# Nanobody variants against a bacterial Fe2OG dioxygenase domain-containing protein

Target sequence: MQTPAIYLKPDFLPASDELFKRLKKEVIWDERMRARKTASFGVAYDYSQISYAETEMPEFLQVICKDIENELGFLPNNCLLNFYLDGHSSMGFHSDSTDELAEGSGVAIVSLGSLRHIAYRSKEDKNQEYFYPLPAGGLLYMSASIQEEWLHAIPKEPGAGERISLTFRKIVKKA

Starting nanobody (VHH), numbered sequentially along the chain: EVQLVESGGGVVQPGGSLRLSCVASRIIVSLAQMAWYRQTPGNQRDWLATIIDSGATNYADSVKGRFTVSRDNAKNTVYLQMNSLRPEDTALYYCRDILPNYWGQGTLVTVSS

A model of the two together, with the target as the first chain:
């Protein structure tokens, strides 16, 4: 049975509650998406038909980038934040573009706040679905190759509270 | 079941060299993201070097220029060539297949006069 090629580390970021409170209060959120609020730091990046200009990466995110490098062997240069206000905030099934990812890297997601789940659905067999928990302070890593075989989502989850995800990538700009 | 078996550890004087080997079974190292880590007692495992399917390599700043990761696809083996060794390189060295996250048992390197 084929499962998504992911890596989960639930105890990756200690003291995640303090970071959650800080980001919720201090980030200037982009509200162009209807399902959730966003912000981007680091190298410029386009996601879901929204362009995010280059912005200086704050030191506290740079520390997390170093922790990711130690865990996964690549140093991210971009962090896209998603703020889910409650369990009705969601991200529908999709695959990420890999065109701008550095060779040998993928997508690293650090979760803050309320527990949510990520769902994976096979592109070849829609009956193959897998759900994984995304607890506060946890890391999920998915390789670039997963995007060819799997769709992923953050399904609606009634009763869930506020969540911020920190999605780290190493972006290589093409000329 | 994937198995990664490290070897080549031992005792070496400062300034010396060692070559570590990682023999893999039930994976093809030329298609994998293979990495070397090290660990001292009471500390987390530190990433050192990665080699990916294309043969591209990446190194932690602490070892860049002294350590070289390579592979022999015919032997399904990954290597870590360690040069200019220092006492702070003393550690248990691990081979890792990053996804789906398999680790070897480790091989001990001691740098001591």
């Amino acid at each position: 049975m084929q499962t998504p090629a992911i890596y989960l580390k639930p105890d990756f970021l200690p003291a995640s509650d303090e970071l959650f409170k800080r980001l919720k209060k201090e980030v200037i959120w982009d509200e162009r998406m209807r399902a959730r609020k966003t912000a981007s730091f680091g190298v410029a990046y386009d996601y879901s038909q929204i362009s995010y200009a280059e912005t200086e990466m704050p030191e506290f995110l740079q520390v997390i980038c170093k922790d990711i490098e130690n865990e996964l062997g690549f140093l991210p240069n971009n962090c896209l934040l998603n703020f889910y206000l409650d369990g009705h905030s969601s991200m529908g099934f999709h695959s990420d573009s890999t065109d701008e990812l550095a060779e040998g890297s993928g997508v690293a997601i650090v979760s803050l706040g309320s527990l949510r789940h990520i769902a994976y659905r096979s592109k070849e067999d829609k009956n193959q679905e897998y759900f994984y928990p995304l607890p506060a302070g946890g890391l999920l890593y998915m390789s670039a190759s997963i995007q060819e075989e799997w769709l992923h989502a953050i399904p609606k989850e009634p009763g869930a509270g506020e969540r911020i995800s920190l999605t780290f990538r190493k972006i290589v700009k093409k000329a | 079941e994937v198995q990664l078996v490290e070897s080549g550890g031992g005792v070496v004087q400062p300034g010396g060299s060692l070559r570590l080997s990682c023999v893999a079974s039930r994976i093809i190292v030329s298609l994998a993201q293979m990495a070397w880590y090290r660990q001292t007692p009471g500390n987390q495992r530190d990433w050192l070097a990665t080699i990916i399917d294309s043969g591209a390599t990446n190194y932690a700043d602490s070892v860049k220029g002294r350590f070289t990761v390579s592979r022999d696809n015919a032997k399904n083996t990954v290597y870590l060539q360690m040069n200019s060794l220092r006492p702070e390189d003393t550690a248990l060295y691990y081979c890792r297949d990053i996804l789906p996250n398999y680790w070897g048992q480790g091989t001990l390197v001691t740098v001591s006069s």

All structures and outcomes here are computational predictions, and none has been tested experimentally.

## N101D

N101D is predicted to reduce target engagement relative to the starting design. N101, in the nanobody's CDR3, rests against Y7 on a strand of the target. With aspartate there, the complex no longer settles into a reliable arrangement. The two side chains are nearly the same size, so the likely problem is the negative charge, which is costly to shield from water beside an aromatic ring. The starting sequence remains the working design.

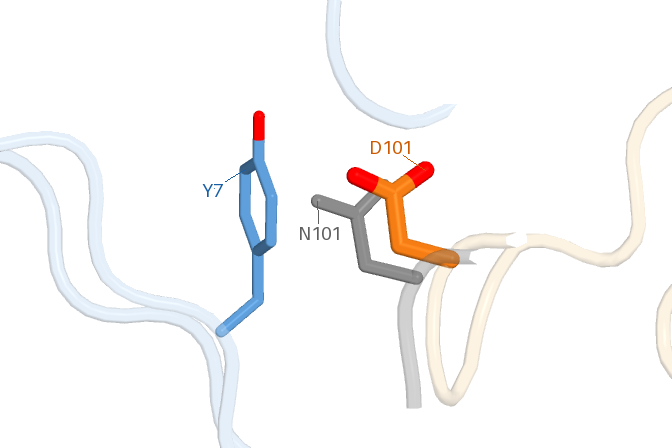
N101D beside target Y7, with the old side chain in gray, the new one in orange and target residues in blue. The close-ups each come from a single predicted structure, whose polar contacts are dashed; the text goes by what most predictions agree on, which may be fewer bonds.

## I52V

The likely effect of I52V is that binding gets neither stronger nor weaker. I52, in CDR2, lies against target loop residues E103 and G104. Valine, shorter by one carbon, keeps the G104 contact but no longer reaches E103, apparently at little net cost. The working design keeps I52.

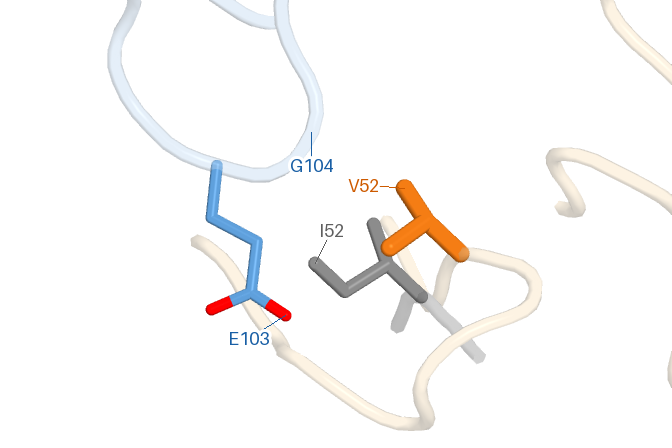
I52V with target residues E103 and G104.

## Q33A

With Q33A, the binder is predicted to underperform the working design. Q33 extends from CDR1 to meet target G104, and cutting it back to a methyl group leaves the model unsure how the proteins fit together. Glycine offers no side chain to pack against, so the binder may need glutamine's reach to touch the loop from here. Q33 stays.

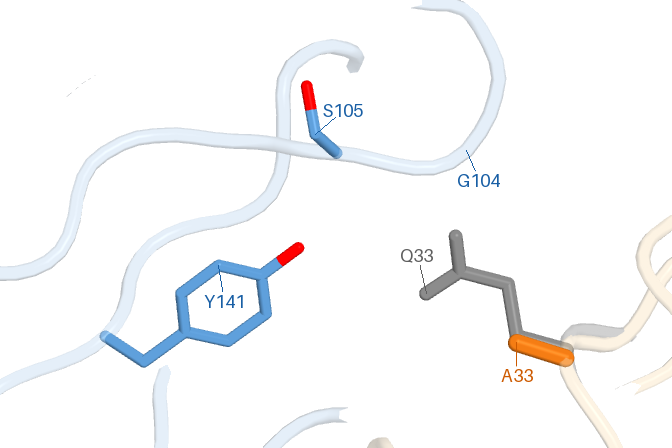
Q33A with target residues G104, S105 and Y141.

## P100Q

The computed verdict on P100Q is that it strongly stabilizes binding. Neither proline nor glutamine at this CDR3 position makes a lasting contact with the target, but the interface shifts around it. Binder R96, already hydrogen-bonded to the backbone of target E71, adds a salt bridge to that residue and a hydrogen bond to target Y7. Binder A56 comes to rest on target E103 as I52 leaves it, and binder L99 loses its contacts with target I6 and S143.

Proline restricts the backbone, so removing it may let CDR3 adopt a shape that positions R96 better. On that reading, the new polar interactions outweigh the lost packing. P100Q is carried forward into the working design.

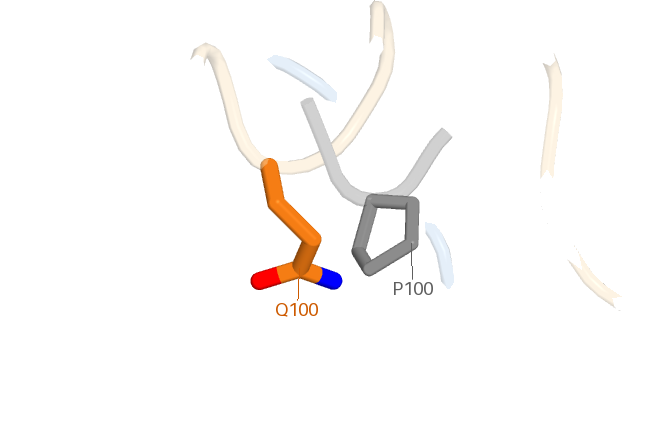
P100Q, with no target residue near enough to be drawn.

## I52T

As far as predicted binding goes, I52T is neutral. In the working design, I52 now touches only target G104, and threonine preserves that contact. Like isoleucine, it branches at the beta carbon, which may be enough to cover this small patch even with an added hydroxyl. The mutation is not kept.

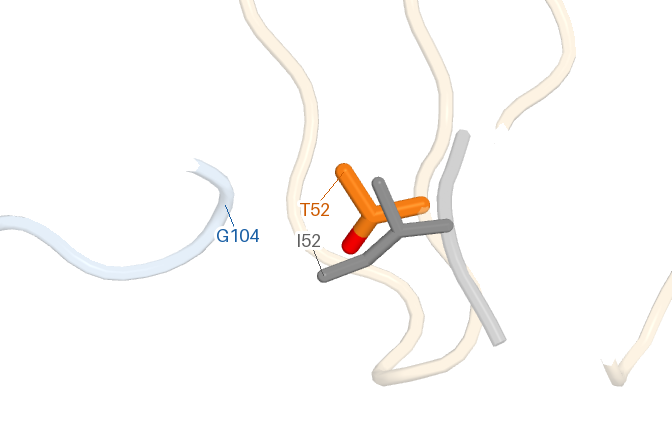
I52T next to target G104.

## D53M

D53M is a large predicted loss for binding. This CDR2 position has no persistent target contact in the working design, and methionine makes none either, so the contacts do not explain the result. Aspartate often supports turns and is comfortable in solvent, and a long hydrophobic replacement might disturb the loop. D53 is retained.

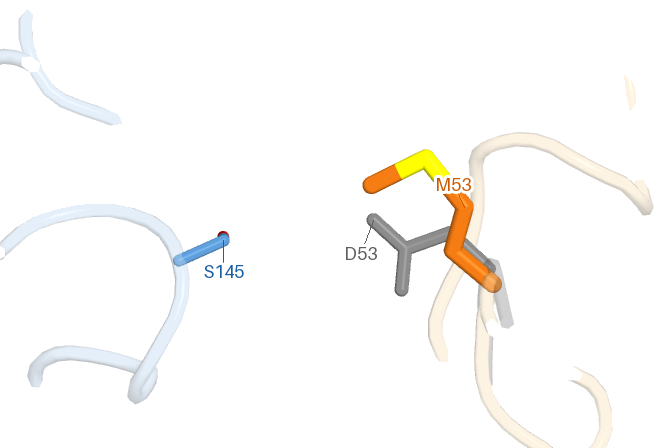
D53M and target S145.

## R96K

R96K sharply reduces modelled engagement with the target. R96, in CDR3, forms a salt bridge with target E71 and hydrogen-bonds to both the E71 backbone and target Y7. Lysine keeps the positive charge, yet the variant has no dependable binding mode. Charge alone therefore seems insufficient: arginine's flat guanidinium group can donate hydrogen bonds across a wider span than lysine's single amino group. The working design keeps R96.

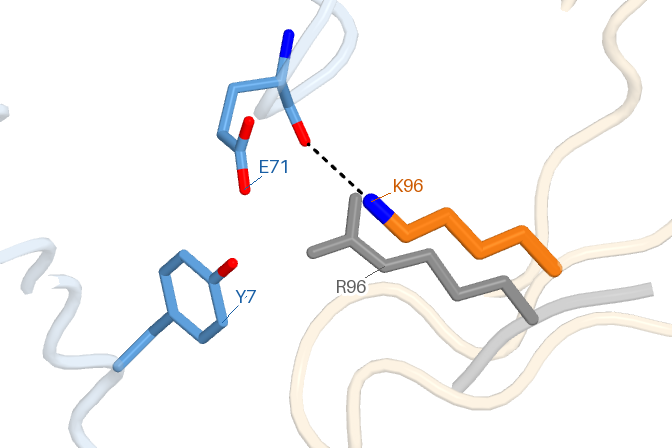
R96K with target residues Y7 and E71.

## R96S

The expected effect of R96S is that binding gets much weaker. In place of arginine's links to target Y7 and E71, the model finds no convincing placement for the nanobody. Serine can hydrogen-bond, but it is uncharged and probably far too short to connect the target's strand and helix. It is not carried forward.

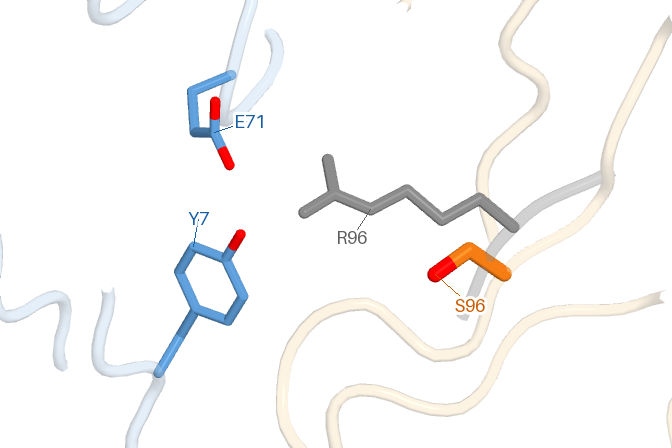
R96S with target residues Y7 and E71.

## I52V on the P100Q background

With I52V added to P100Q, the binder is predicted to outperform the working design. Both isoleucine and valine sit against target G104, so the contacts do not show where the gain comes from.

The same mutation is neutral in the starting design, where it gives up contact with target E103. Here I52 has already lost that contact and binder A56 makes it instead, so trimming the side chain may cost nothing while letting CDR2 fit more comfortably. A neutral mutation can be worth retesting once the interface has shifted. The working design becomes I52V+P100Q.

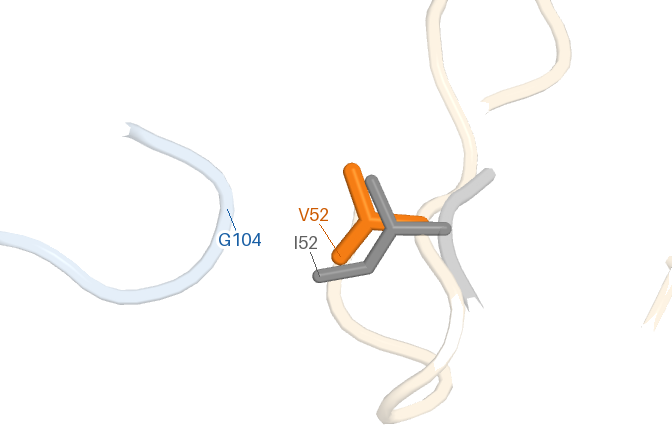
I52V next to target G104, on the P100Q background.

## R96L

R96L is computed to be strongly destabilizing for binding. Leucine supplies bulk, but its side chain can form neither the salt bridge to target E71 nor the hydrogen bonds to E71 and Y7, and the predicted docking becomes unreliable. A hydrocarbon side chain here probably leaves the target's polar groups without a partner. R96 stays.

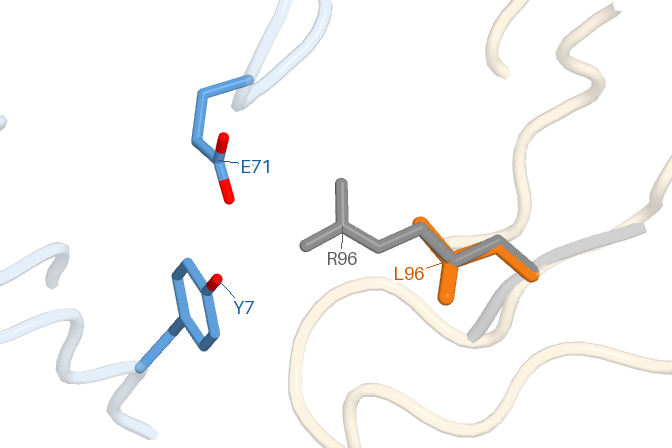
R96L, superimposed on the earlier design's pose, with target residues Y7 and E71.

## T50E

For predicted binding, T50E is highly detrimental. T50, in CDR2, only grazes target G73, and with glutamate the model cannot place the binder with confidence. A longer, charged side chain may crowd the target backbone and find nothing to offset its charge. A residue that contributes little contact can still have little room to change. The working design keeps T50.

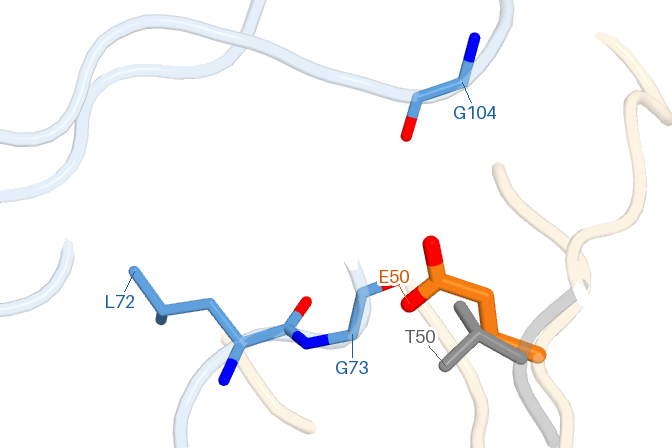
T50E with target residues L72, G73 and G104.

## N58S

N58S is a predicted loss for binding. In the working design, the CDR2 residue N58 hydrogen-bonds to the backbones of target G73 and G104, tying together separate loops. Serine holds on to G73 but lets go of G104. Its short hydroxyl side chain seems unable to span the gap that asparagine's amide bridges. N58 is retained.

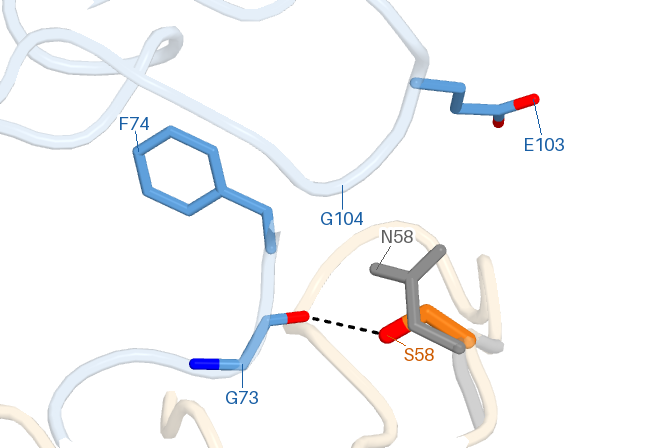
N58S with target residues G73, F74, E103 and G104.

## A56P

A56P greatly reduces predicted target engagement. A56, in CDR2, lies against target E103, and proline does too, so the loss is not visible in that contact. Proline removes a backbone NH and limits the angles the chain can take, which could strain the loop that also presents V52 and N58. The mutation is set aside.

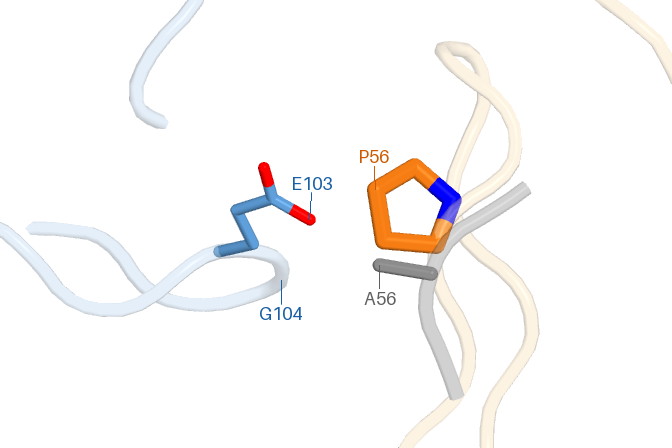
A56P with target residues E103 and G104.

## V52S

The likely effect of V52S is that binding gets weaker. Valine sits firmly against target G104, whereas serine only brushes it, and binder N58 also loses its hydrogen bond to the G104 backbone. Since threonine is tolerated at this position on the P100Q background, the missing branched bulk is a more plausible cause than the hydroxyl. Packing here may help hold the target loop within reach of N58. V52 stays.

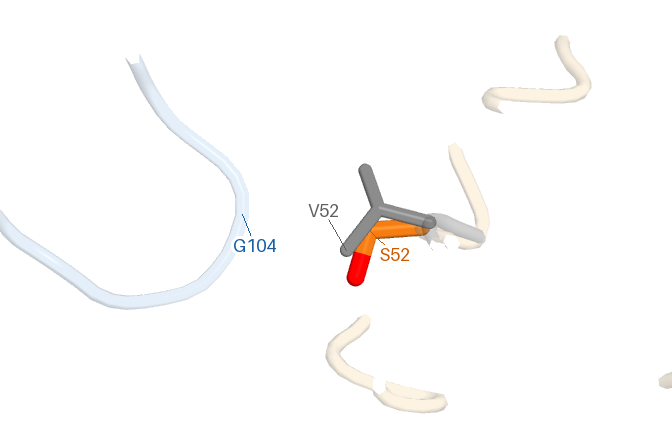
V52S next to target G104.

## R96H

With R96H, the binder is predicted to fall far short of the working design. Histidine keeps no steady contact with the target, giving up arginine's interactions with Y7 and E71. Over in CDR2, N58 also loses its hydrogen bond to the backbone of target G104. Histidine is shorter and mostly uncharged at neutral pH, and the distant loss suggests that R96 helps seat the whole nanobody. R96 is kept.

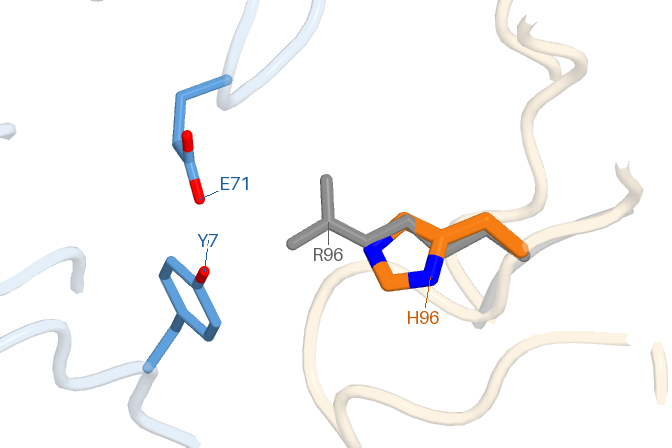
R96H with target residues Y7 and E71.

## N58W

The computed verdict on N58W is that it strongly destabilizes binding. Tryptophan presses against target A102, G104 and K170 and hydrogen-bonds to the backbone of target E103, but asparagine's hydrogen bonds to the G73 and G104 backbones are gone. The added surface does not appear to compensate. As with serine, the bridge between the glycines is broken, and the large ring may also distort the fit. The working design keeps N58.

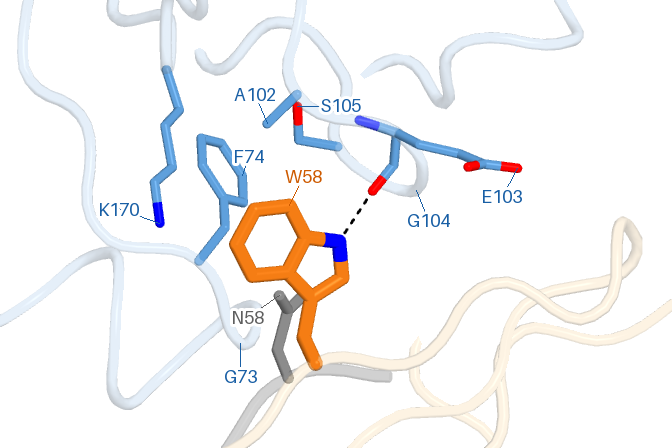
N58W with target residues G73, F74, A102, E103, G104, S105 and K170.

## The resulting design

The best design overall is I52V+P100Q, which is predicted to bind far better than the starting nanobody and has a confidently modelled interface.

Final sequence: EVQLVESGGGVVQPGGSLRLSCVASRIIVSLAQMAWYRQTPGNQRDWLATIVDSGATNYADSVKGRFTVSRDNAKNTVYLQMNSLRPEDTALYYCRDILQNYWGQGTLVTVSS

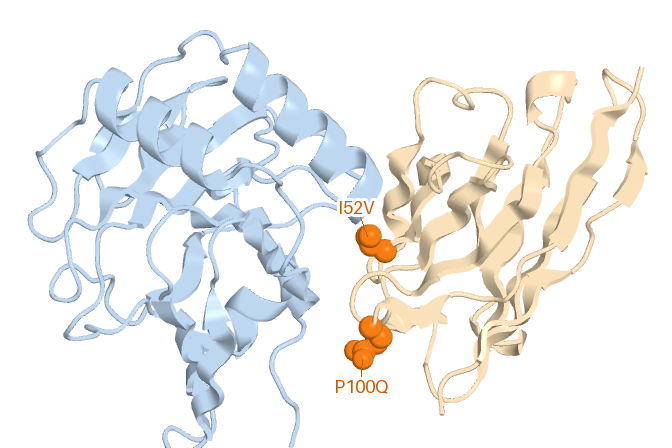
The whole final complex, with the target in pale blue, the binder in pale orange and the side chains of V52 and Q100 as orange spheres.

## What this target wants from a binder

The predictions favor arginine at binder position 96, where it links target E71 and Y7. Lysine, serine, leucine and histidine all fare much worse, which points to a need for reach, charge and hydrogen-bonding geometry together. Elsewhere in CDR3, glutamine is preferred to proline at 100, and neutral asparagine to aspartate at 101, against target Y7. Binder I98 and L99 add hydrophobic packing on target L72 and Y141, respectively.

The nanobody's framework holds the target helix. Y37 hydrogen-bonds to the backbones of target N70 and E71, the backbones of R45 and W47 hydrogen-bond to N70, and W47 lies against E69, N70 and G73. These binder positions are not varied here, so their preferences are untested.

Around target G73, E103 and G104, the predictions favor compact side chains in CDR2: a small branched residue at 52, preferably valine, alanine at 56, and asparagine at 58 to bridge the glycine backbones. They argue against serine at 52 or 58, tryptophan at 58, proline at 56, glutamate at 50 and methionine at 53. Alanine at CDR1 position 33 is also disfavored, at least in the starting design.